The starting design is a helical minibinder of 90 residues that lays its second and third helices against a BON domain-containing protein from a Chloroflexota bacterium.

Target sequence, possibly one domain of the protein: MGAAEFYEIKLVGNLDPNWSEWFDKMYLTNEENNITVLRGQVKDQAALHSIFVKIHDLNLTILSVIRLEQNKAEE

Starting design: SIDLASLSGEELAALLERRREIASMVEFAREGLEDFRRHPSVKSGRVLLWFIDTILENIEKEDSSLMDELARQAKEIRRESAKVMKKVMQ

A model of the two together, with the target as the first chain:
């Protein structure tokens, strides 16, 4: 019922995969065209806000934020 | 602004897909405003306004009339967010 939602956030740039620990262990992959993708379950809106604060504090540019139901990380 | 009649089919498709991505961010901002109204604070308001400004920057980079409605919506959400922020800071 109140299951955590799966998110995909695209950012400008390539980040070291070790940064996944900084983003609450979201899965981090680097894609073509200098894009980093964060994927993972986010428990609630407070957790989502914390991720946005971290992105803001690192001066990273958000390209998109998508809420997915499940297992959309492969798409 | 980009003249839509001059775009190839591929260019138009890419622009429409980008519009869908930005529309998703506008929906997140709308949800953020609802939460901000229920739980107002200076910190949450600053993050919300920053996120809305990020949306507007993404729209500006596209420089296309296809984004005009999304720009209008983002600006409306920004105005409402600023009203709540003004009360929080009084």
């Amino acid at each position: 019922m109140g299951a955590a939602e799966f998110y995909e956030i695209k950012l400008v740039g390539n980040l070291d995969p070790n940064w996944s620990e900084w983003f609450d262990k979201m899965y981090l992959t680097n894609e073509e065209n200098n894009i980093t993708v964060l994927r993972g379950q986010v428990k609630d809106q407070a957790a989502l806000h914390s991720i946005f604060v971290k992105i803001h504090d690192l001066n990273l540019t958000i390209l998109s934020v998508i809420r997915l139901e499940q297992n959309k990380a492969e798409e | 602004s980009i003249d839509l009649a001059s775009l190839s089919g591929e260019e138009l498709a890419a622009l429409l897909e980008r519009r869908r991505e930005i529309a998703s961010m506008v929906e997140f901002a709308r949800e953020g405003l609802e939460d901000f109204r229920r739980h107002p604070s200076v910190k949450s308001g600053r993050v919300l306004l920053w996120f809305i400004d990020t949306i507007l920057e993404n729209i500006e980079k596209e420089d296309s009339s296809l984004m005009d409605e999304l720009a209008r919506q983002a600006k409306e959400i920004r105005r409402e967010s600023a009203k709540v922020m003004k009360k929080v800071m009084q």

The binder's helix 2 runs along the target strand from Leu63 to Arg67, while its helix 3 meets the target helix bearing His49, Phe52, Val53 and His56. Every structure and every verdict on binding here comes from computation rather than measurement. All mutations are in the binder, and each mutant is compared with the parent sequence, the best design so far.

## Mutant 1

Arg18 in helix 2 hydrogen-bonds to the backbone of target Leu63. What does p.Arg18Val do?

Prediction: It is expected to hurt, and the binder cannot be placed reliably. Valine's side chain cannot donate that hydrogen bond, which may explain the loss.

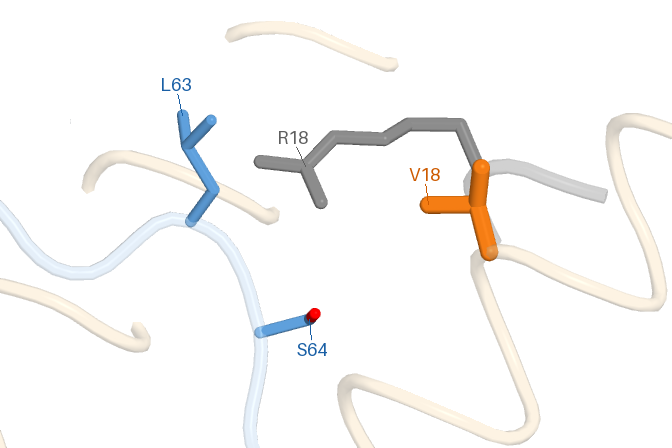
p.Arg18Val near target Leu63 and Ser64, with the old side chain gray, the new one orange and target residues blue. Each close-up shows one of several predicted models, with close polar atoms joined by dashes; the text counts only contacts that most of the models share.

## Mutant 2

Ser44 in helix 3 grazes target His49. Does p.Ser44Glu matter?

Prediction: Predicted affinity is essentially unchanged, and the parent sequence stays. Glutamate also only brushes that histidine.

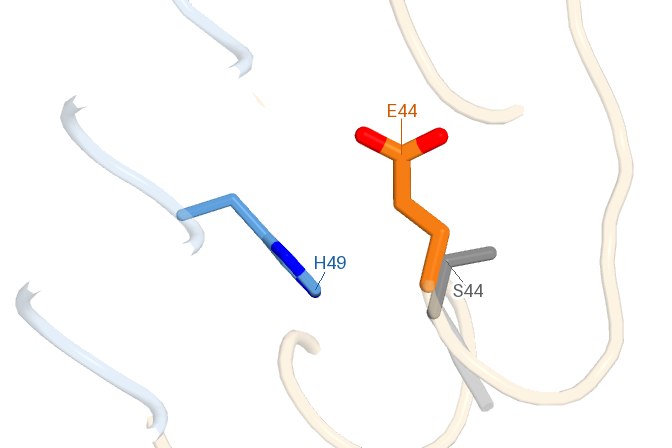
p.Ser44Glu beside target His49.

## Mutant 3

In helix 2, Arg18 bonds to the backbone of target Leu63, and Asp35 just reaches target Gln45. How does p.Arg18Gln with p.Asp35Glu fare?

Prediction: The mutant is less likely to bind, by the model, and its placement is uncertain. Losing arginine's reach would fit mutant 1, but the two mutations are not separated.

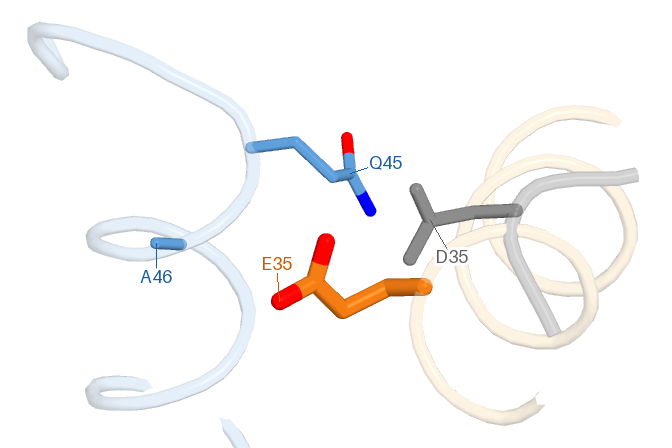
p.Asp35Glu near target Gln45 and Ala46.

## Mutant 4

Met25 rests on target Ser64 and Val65, and Glu31 forms a salt bridge with target Arg67. In helix 3, Phe51 contacts target Phe52, Ile62 and Val65, and Asn58 hydrogen-bonds to the backbone of target Ile62. What follows from combining p.Met25Asn, p.Glu31Met, p.Phe51Tyr and p.Asn58Ser?

Prediction: Predicted affinity decreases. No dependable complex emerges, and no single mutation can be blamed.

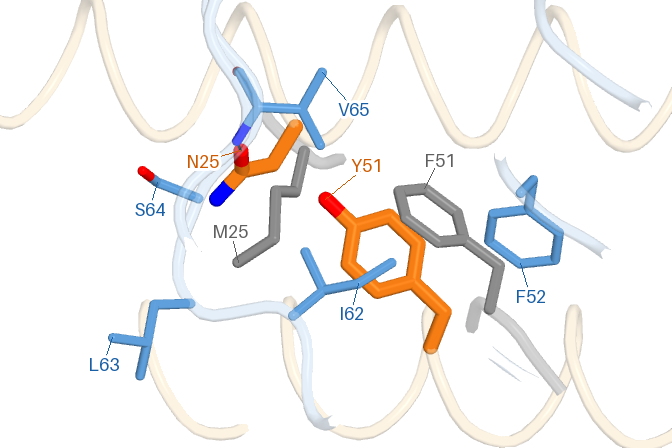
p.Met25Asn and p.Phe51Tyr with target Phe52 and Ile62 through Val65.

## Mutant 5

Phe28 in helix 2 lies against target Tyr7, Leu48, Val65, Ile66 and Arg67, while Arg46 in helix 3 has no lasting target contact. What do p.Phe28Leu and p.Arg46Glu do together?

Prediction: This mutant is predicted to bind much more tightly and becomes the parent sequence. Leu28 touches target Tyr7 and Val65, and binder Trp50 gains contact with target Ile55. A smaller residue at 28 may let the helices settle better, though the charge reversal could also contribute.

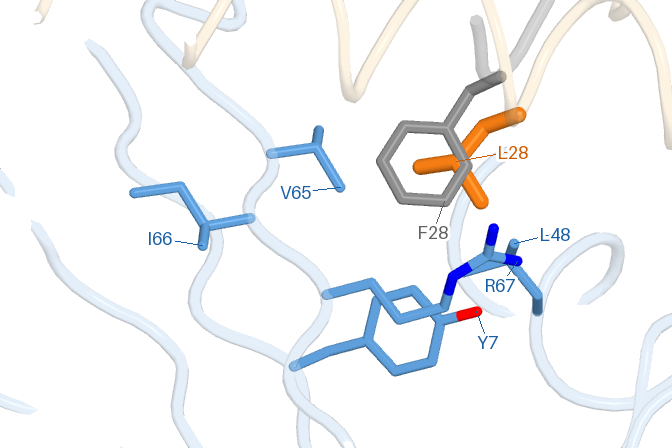
p.Phe28Leu among target Tyr7, Leu48, Val65, Ile66 and Arg67.

## Mutant 6

Trp50 in helix 3 nestles against target Phe52, Ile55, His56 and Ile62. What is the effect of p.Trp50Gln?

Prediction: The predicted effect is strongly negative, with no trustworthy binding arrangement. The smaller, polar glutamine probably cannot cover this largely hydrophobic patch.

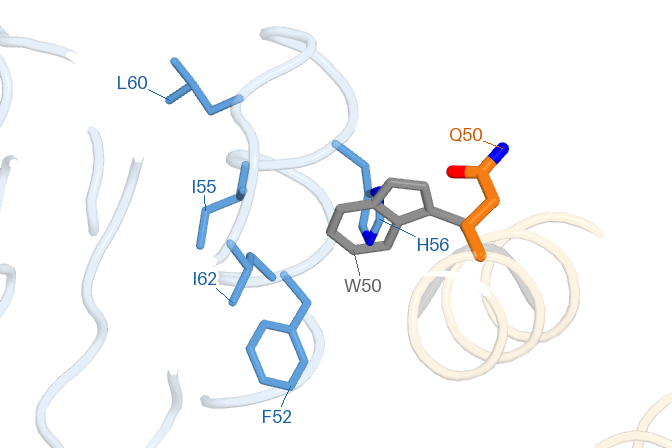
p.Trp50Gln with target Phe52, Ile55, His56, Leu60 and Ile62.

## Mutant 7

Arg18 bonds to the backbone of target Leu63, and Glu31 pairs with target Arg67. What happens with p.Arg18Ser and p.Glu31Gln?

Prediction: Predicted affinity decreases sharply. Ser18 makes no stable contact, Gln31 keeps a hydrogen bond to target Arg67, and binder Asn58 loses its bond to target Ile62. Weakening two well-separated polar anchors may loosen helix 2.

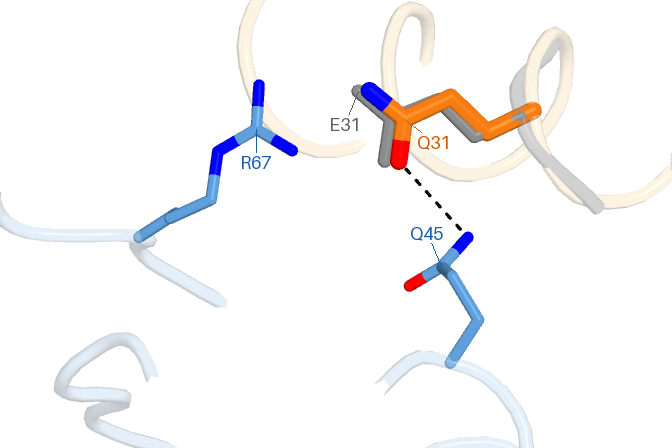
p.Glu31Gln near target Gln45 and Arg67.

## Mutant 8

Met25 in helix 2 covers target Ser64 and Val65. What does p.Met25Asn do alone?

Prediction: The mutant is predicted to bind more weakly. Asn25 still touches target Val65 and hydrogen-bonds to its backbone, but this apparently fails to replace methionine's broader nonpolar packing.

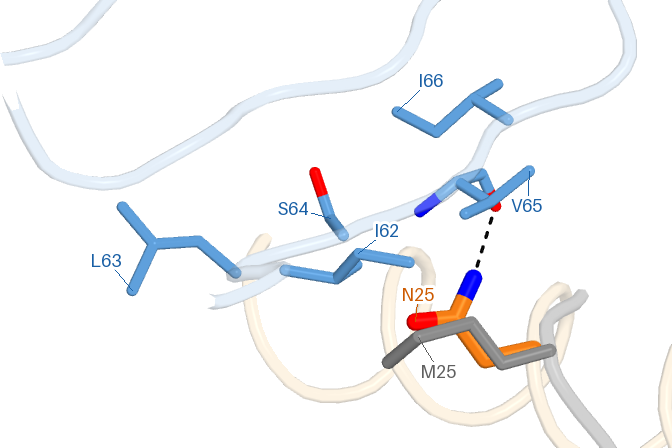
p.Met25Asn alongside target Ile62 through Ile66.

## Mutant 9

Glu31 pairs with target Arg67, and Val47 in helix 3 sits on target Phe52 and Val53. How do p.Glu31His and p.Val47Met affect binding?

Prediction: Together they are expected to hurt greatly. His31 scarcely reaches target Arg67, and although Met47 adds target His49 to its contacts, binder Trp50 loses target Ile55. The missing salt bridge, crowding by methionine, or both could be responsible.

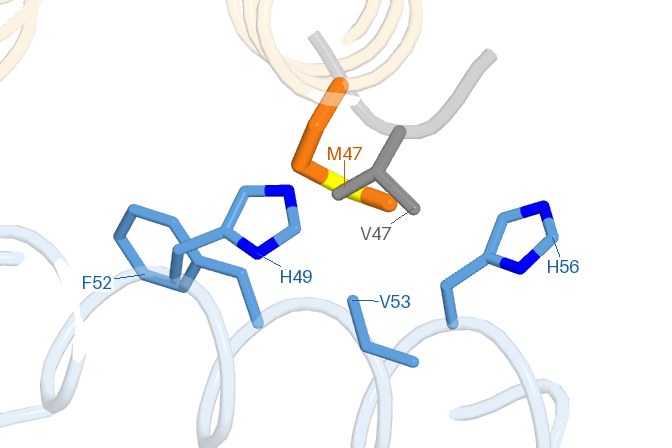
p.Val47Met facing target His49, Phe52, Val53 and His56.

## Mutant 10

Phe51 presses against target Phe52, Ile62 and Val65. What comes of p.Phe51Leu?

Prediction: The predicted effect is negative. Leu51 only skims target Phe52 and Ile62, suggesting that this site needs the ring's size as well as its hydrophobicity.

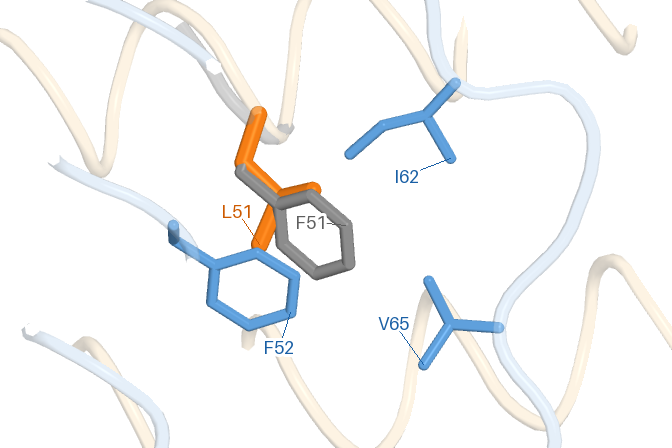
p.Phe51Leu with target Phe52, Ile62 and Val65.

## Mutant 11

Leu28 contacts target Tyr7 and Val65. What does p.Leu28Ile change?

Prediction: Predicted affinity increases greatly, making this the parent sequence. Ile28 keeps those contacts and adds target Phe52. Leucine and isoleucine are isomers, so the gain probably comes from shape, with branching nearer the backbone fitting this surface better.

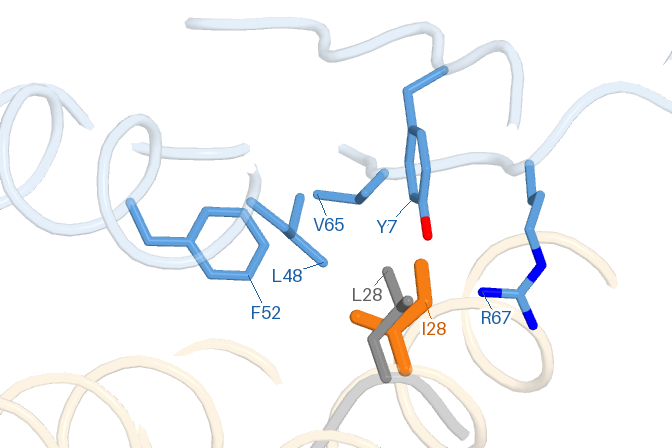
p.Leu28Ile among target Tyr7, Leu48, Phe52, Val65 and Arg67.

## Mutant 12

Glu31 bridges to target Arg67, and Phe51 meets target Phe52, Ile62 and Val65. Where do p.Glu31His and p.Phe51Asn lead?

Prediction: By the model, this mutant is far less likely to bind, and its position on the target is unresolved. Removing a charge pair and a large hydrophobic side chain together is the likely cause.

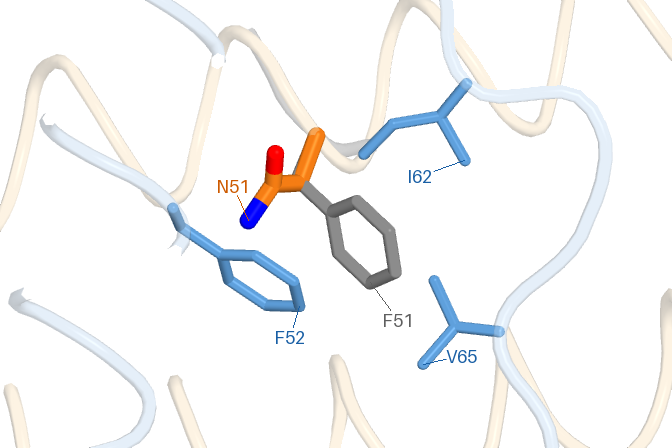
p.Phe51Asn, laid onto the parent's pose, with target Phe52, Ile62 and Val65.

## Mutant 13

Asp35 now rests against target Gln45. How does p.Asp35Val compare?

Prediction: The mutation is expected to hurt. Val35 rests against the same glutamine, so the contacts do not explain the result.

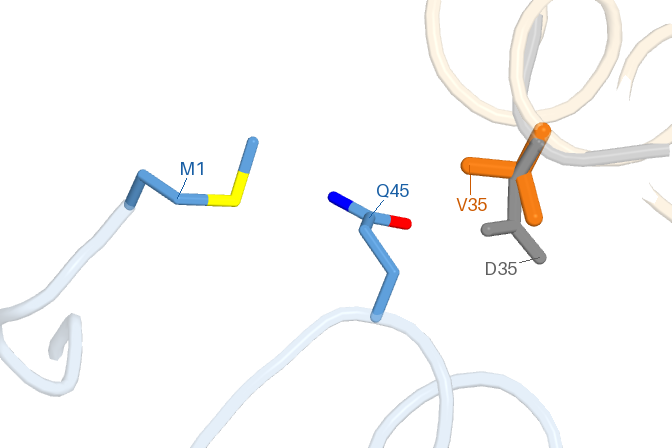
p.Asp35Val near target Met1 and Gln45.

## Mutant 14

Lys87 in helix 4 makes no persistent target contact. What about p.Lys87Arg?

Prediction: The predicted effect is neutral, and the mutation is not kept. Arginine preserves the charge and likewise stays off the interface.

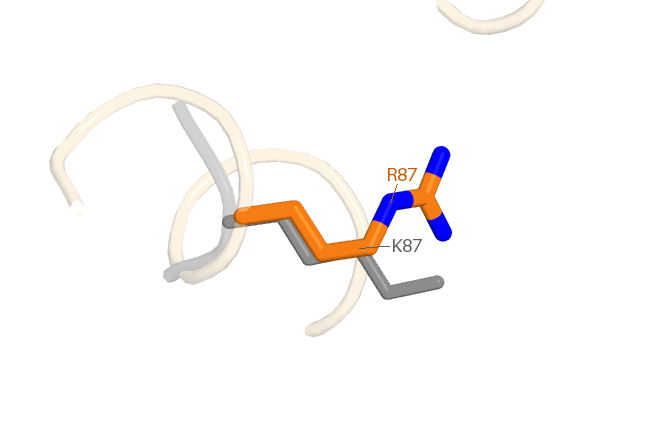
p.Lys87Arg, with no target residue close enough to draw.

## Mutant 15

Glu21 lies on target Ser64 and Ile66, Ser24 hydrogen-bonds to the backbone of target Val65, and Arg38, also in helix 2, has no regular target partner. Val47 touches target Phe52 and Val53. What results from p.Glu21Lys, p.Ser24Ala, p.Arg38Lys and p.Val47Ala?

Prediction: The mutant is predicted to bind much more weakly, and no convincing complex forms. The lost hydroxyl, reduced hydrophobic bulk and reversed charge are all plausible contributors.

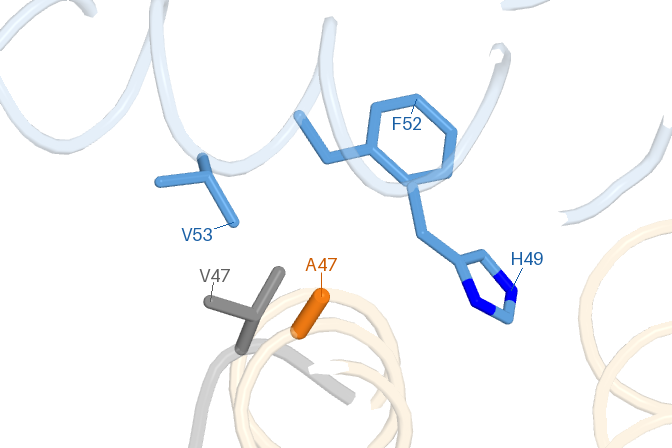
p.Val47Ala facing target His49, Phe52 and Val53.

## Mutant 16

Glu10, Leu16 and Glu27 in helix 2, and Ser41 in a loop, all lack consistent target contacts. What do p.Glu10Lys, p.Leu16Glu, p.Glu27Leu and p.Ser41Thr do?

Prediction: The set is expected to help, and all four enter the parent sequence. Only Leu27 reaches the target, lightly brushing its Arg67, so the contacts offer little explanation and no one mutation earns the credit.

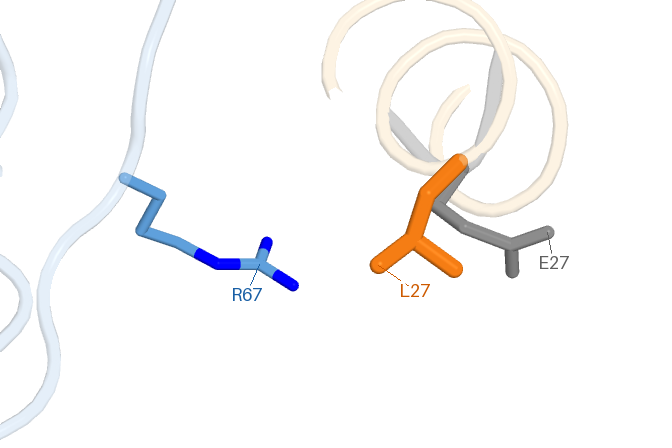
p.Glu27Leu beside target Arg67.

## Mutant 17

Glu21 leans on target Ser64, and Glu31 pairs with target Arg67. How does p.Glu21Pro with p.Glu31Met fare?

Prediction: Predicted affinity decreases steeply. Pro21 contacts target Ile66, while Met31 merely grazes target Tyr7, Gln45 and Arg67. Hydrogen bonds to the target backbone rearrange: Arg18 loses target Leu63, Asn58 moves from target Ile62 to Leu63, and Ser24 gains target Arg67. Proline may distort helix 2, compounding the loss of the salt bridge.

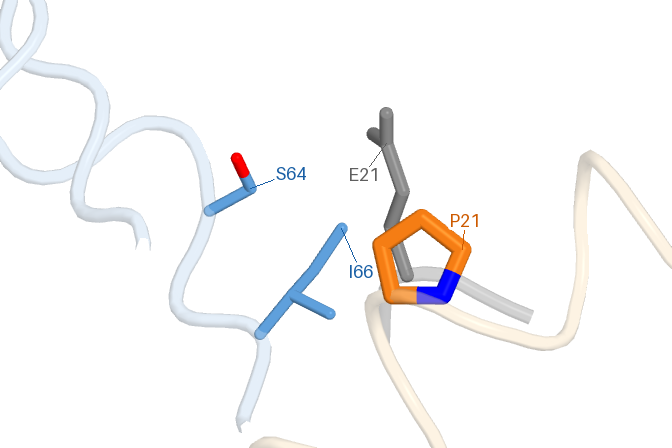
p.Glu21Pro near target Ser64 and Ile66.

## The final design

Mutant 16 is the best overall and is predicted to bind far more tightly than the starting design, with a confidently modelled interface. It carries p.Glu10Lys, p.Leu16Glu, p.Glu27Leu, p.Phe28Ile, p.Ser41Thr and p.Arg46Glu.

Final sequence: SIDLASLSGKELAALEERRREIASMVLIAREGLEDFRRHPTVKSGEVLLWFIDTILENIEKEDSSLMDELARQAKEIRRESAKVMKKVMQ

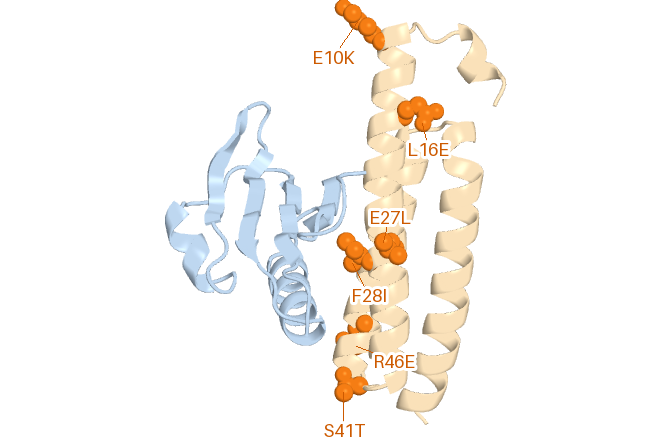
The final complex, with the target pale blue, the binder pale orange and side chains that differ from the start as orange spheres.

## What this target wants

The predictions favor a closely fitted hydrophobic core over target Phe52, Ile62 and Val65. On the binder, that means large aromatics at 50 and 51, methionine's nonpolar reach at 25, and isoleucine in preference to leucine at 28. Binder Val47 adjoins this core, though it is only ever changed alongside other residues.

Around the core, they favor Arg18 bonding to the target backbone, Glu31 pairing with target Arg67, and aspartate over valine at 35. The case for Glu31 rests on combined mutations, as does that for Glu21 and the backbone hydrogen bonds of Ser24 and Asn58. In the final model, binder Lys43 also forms a salt bridge with target Asp57, whose value is untested.

The predictions argue against shrinking the aromatics at 50 and 51, putting polar residues in the core, removing the polar anchors and, less certainly, placing proline within helix 2. They favor side chains whose shape fits the surface, and an added contact or hydrogen bond does not by itself make a better design.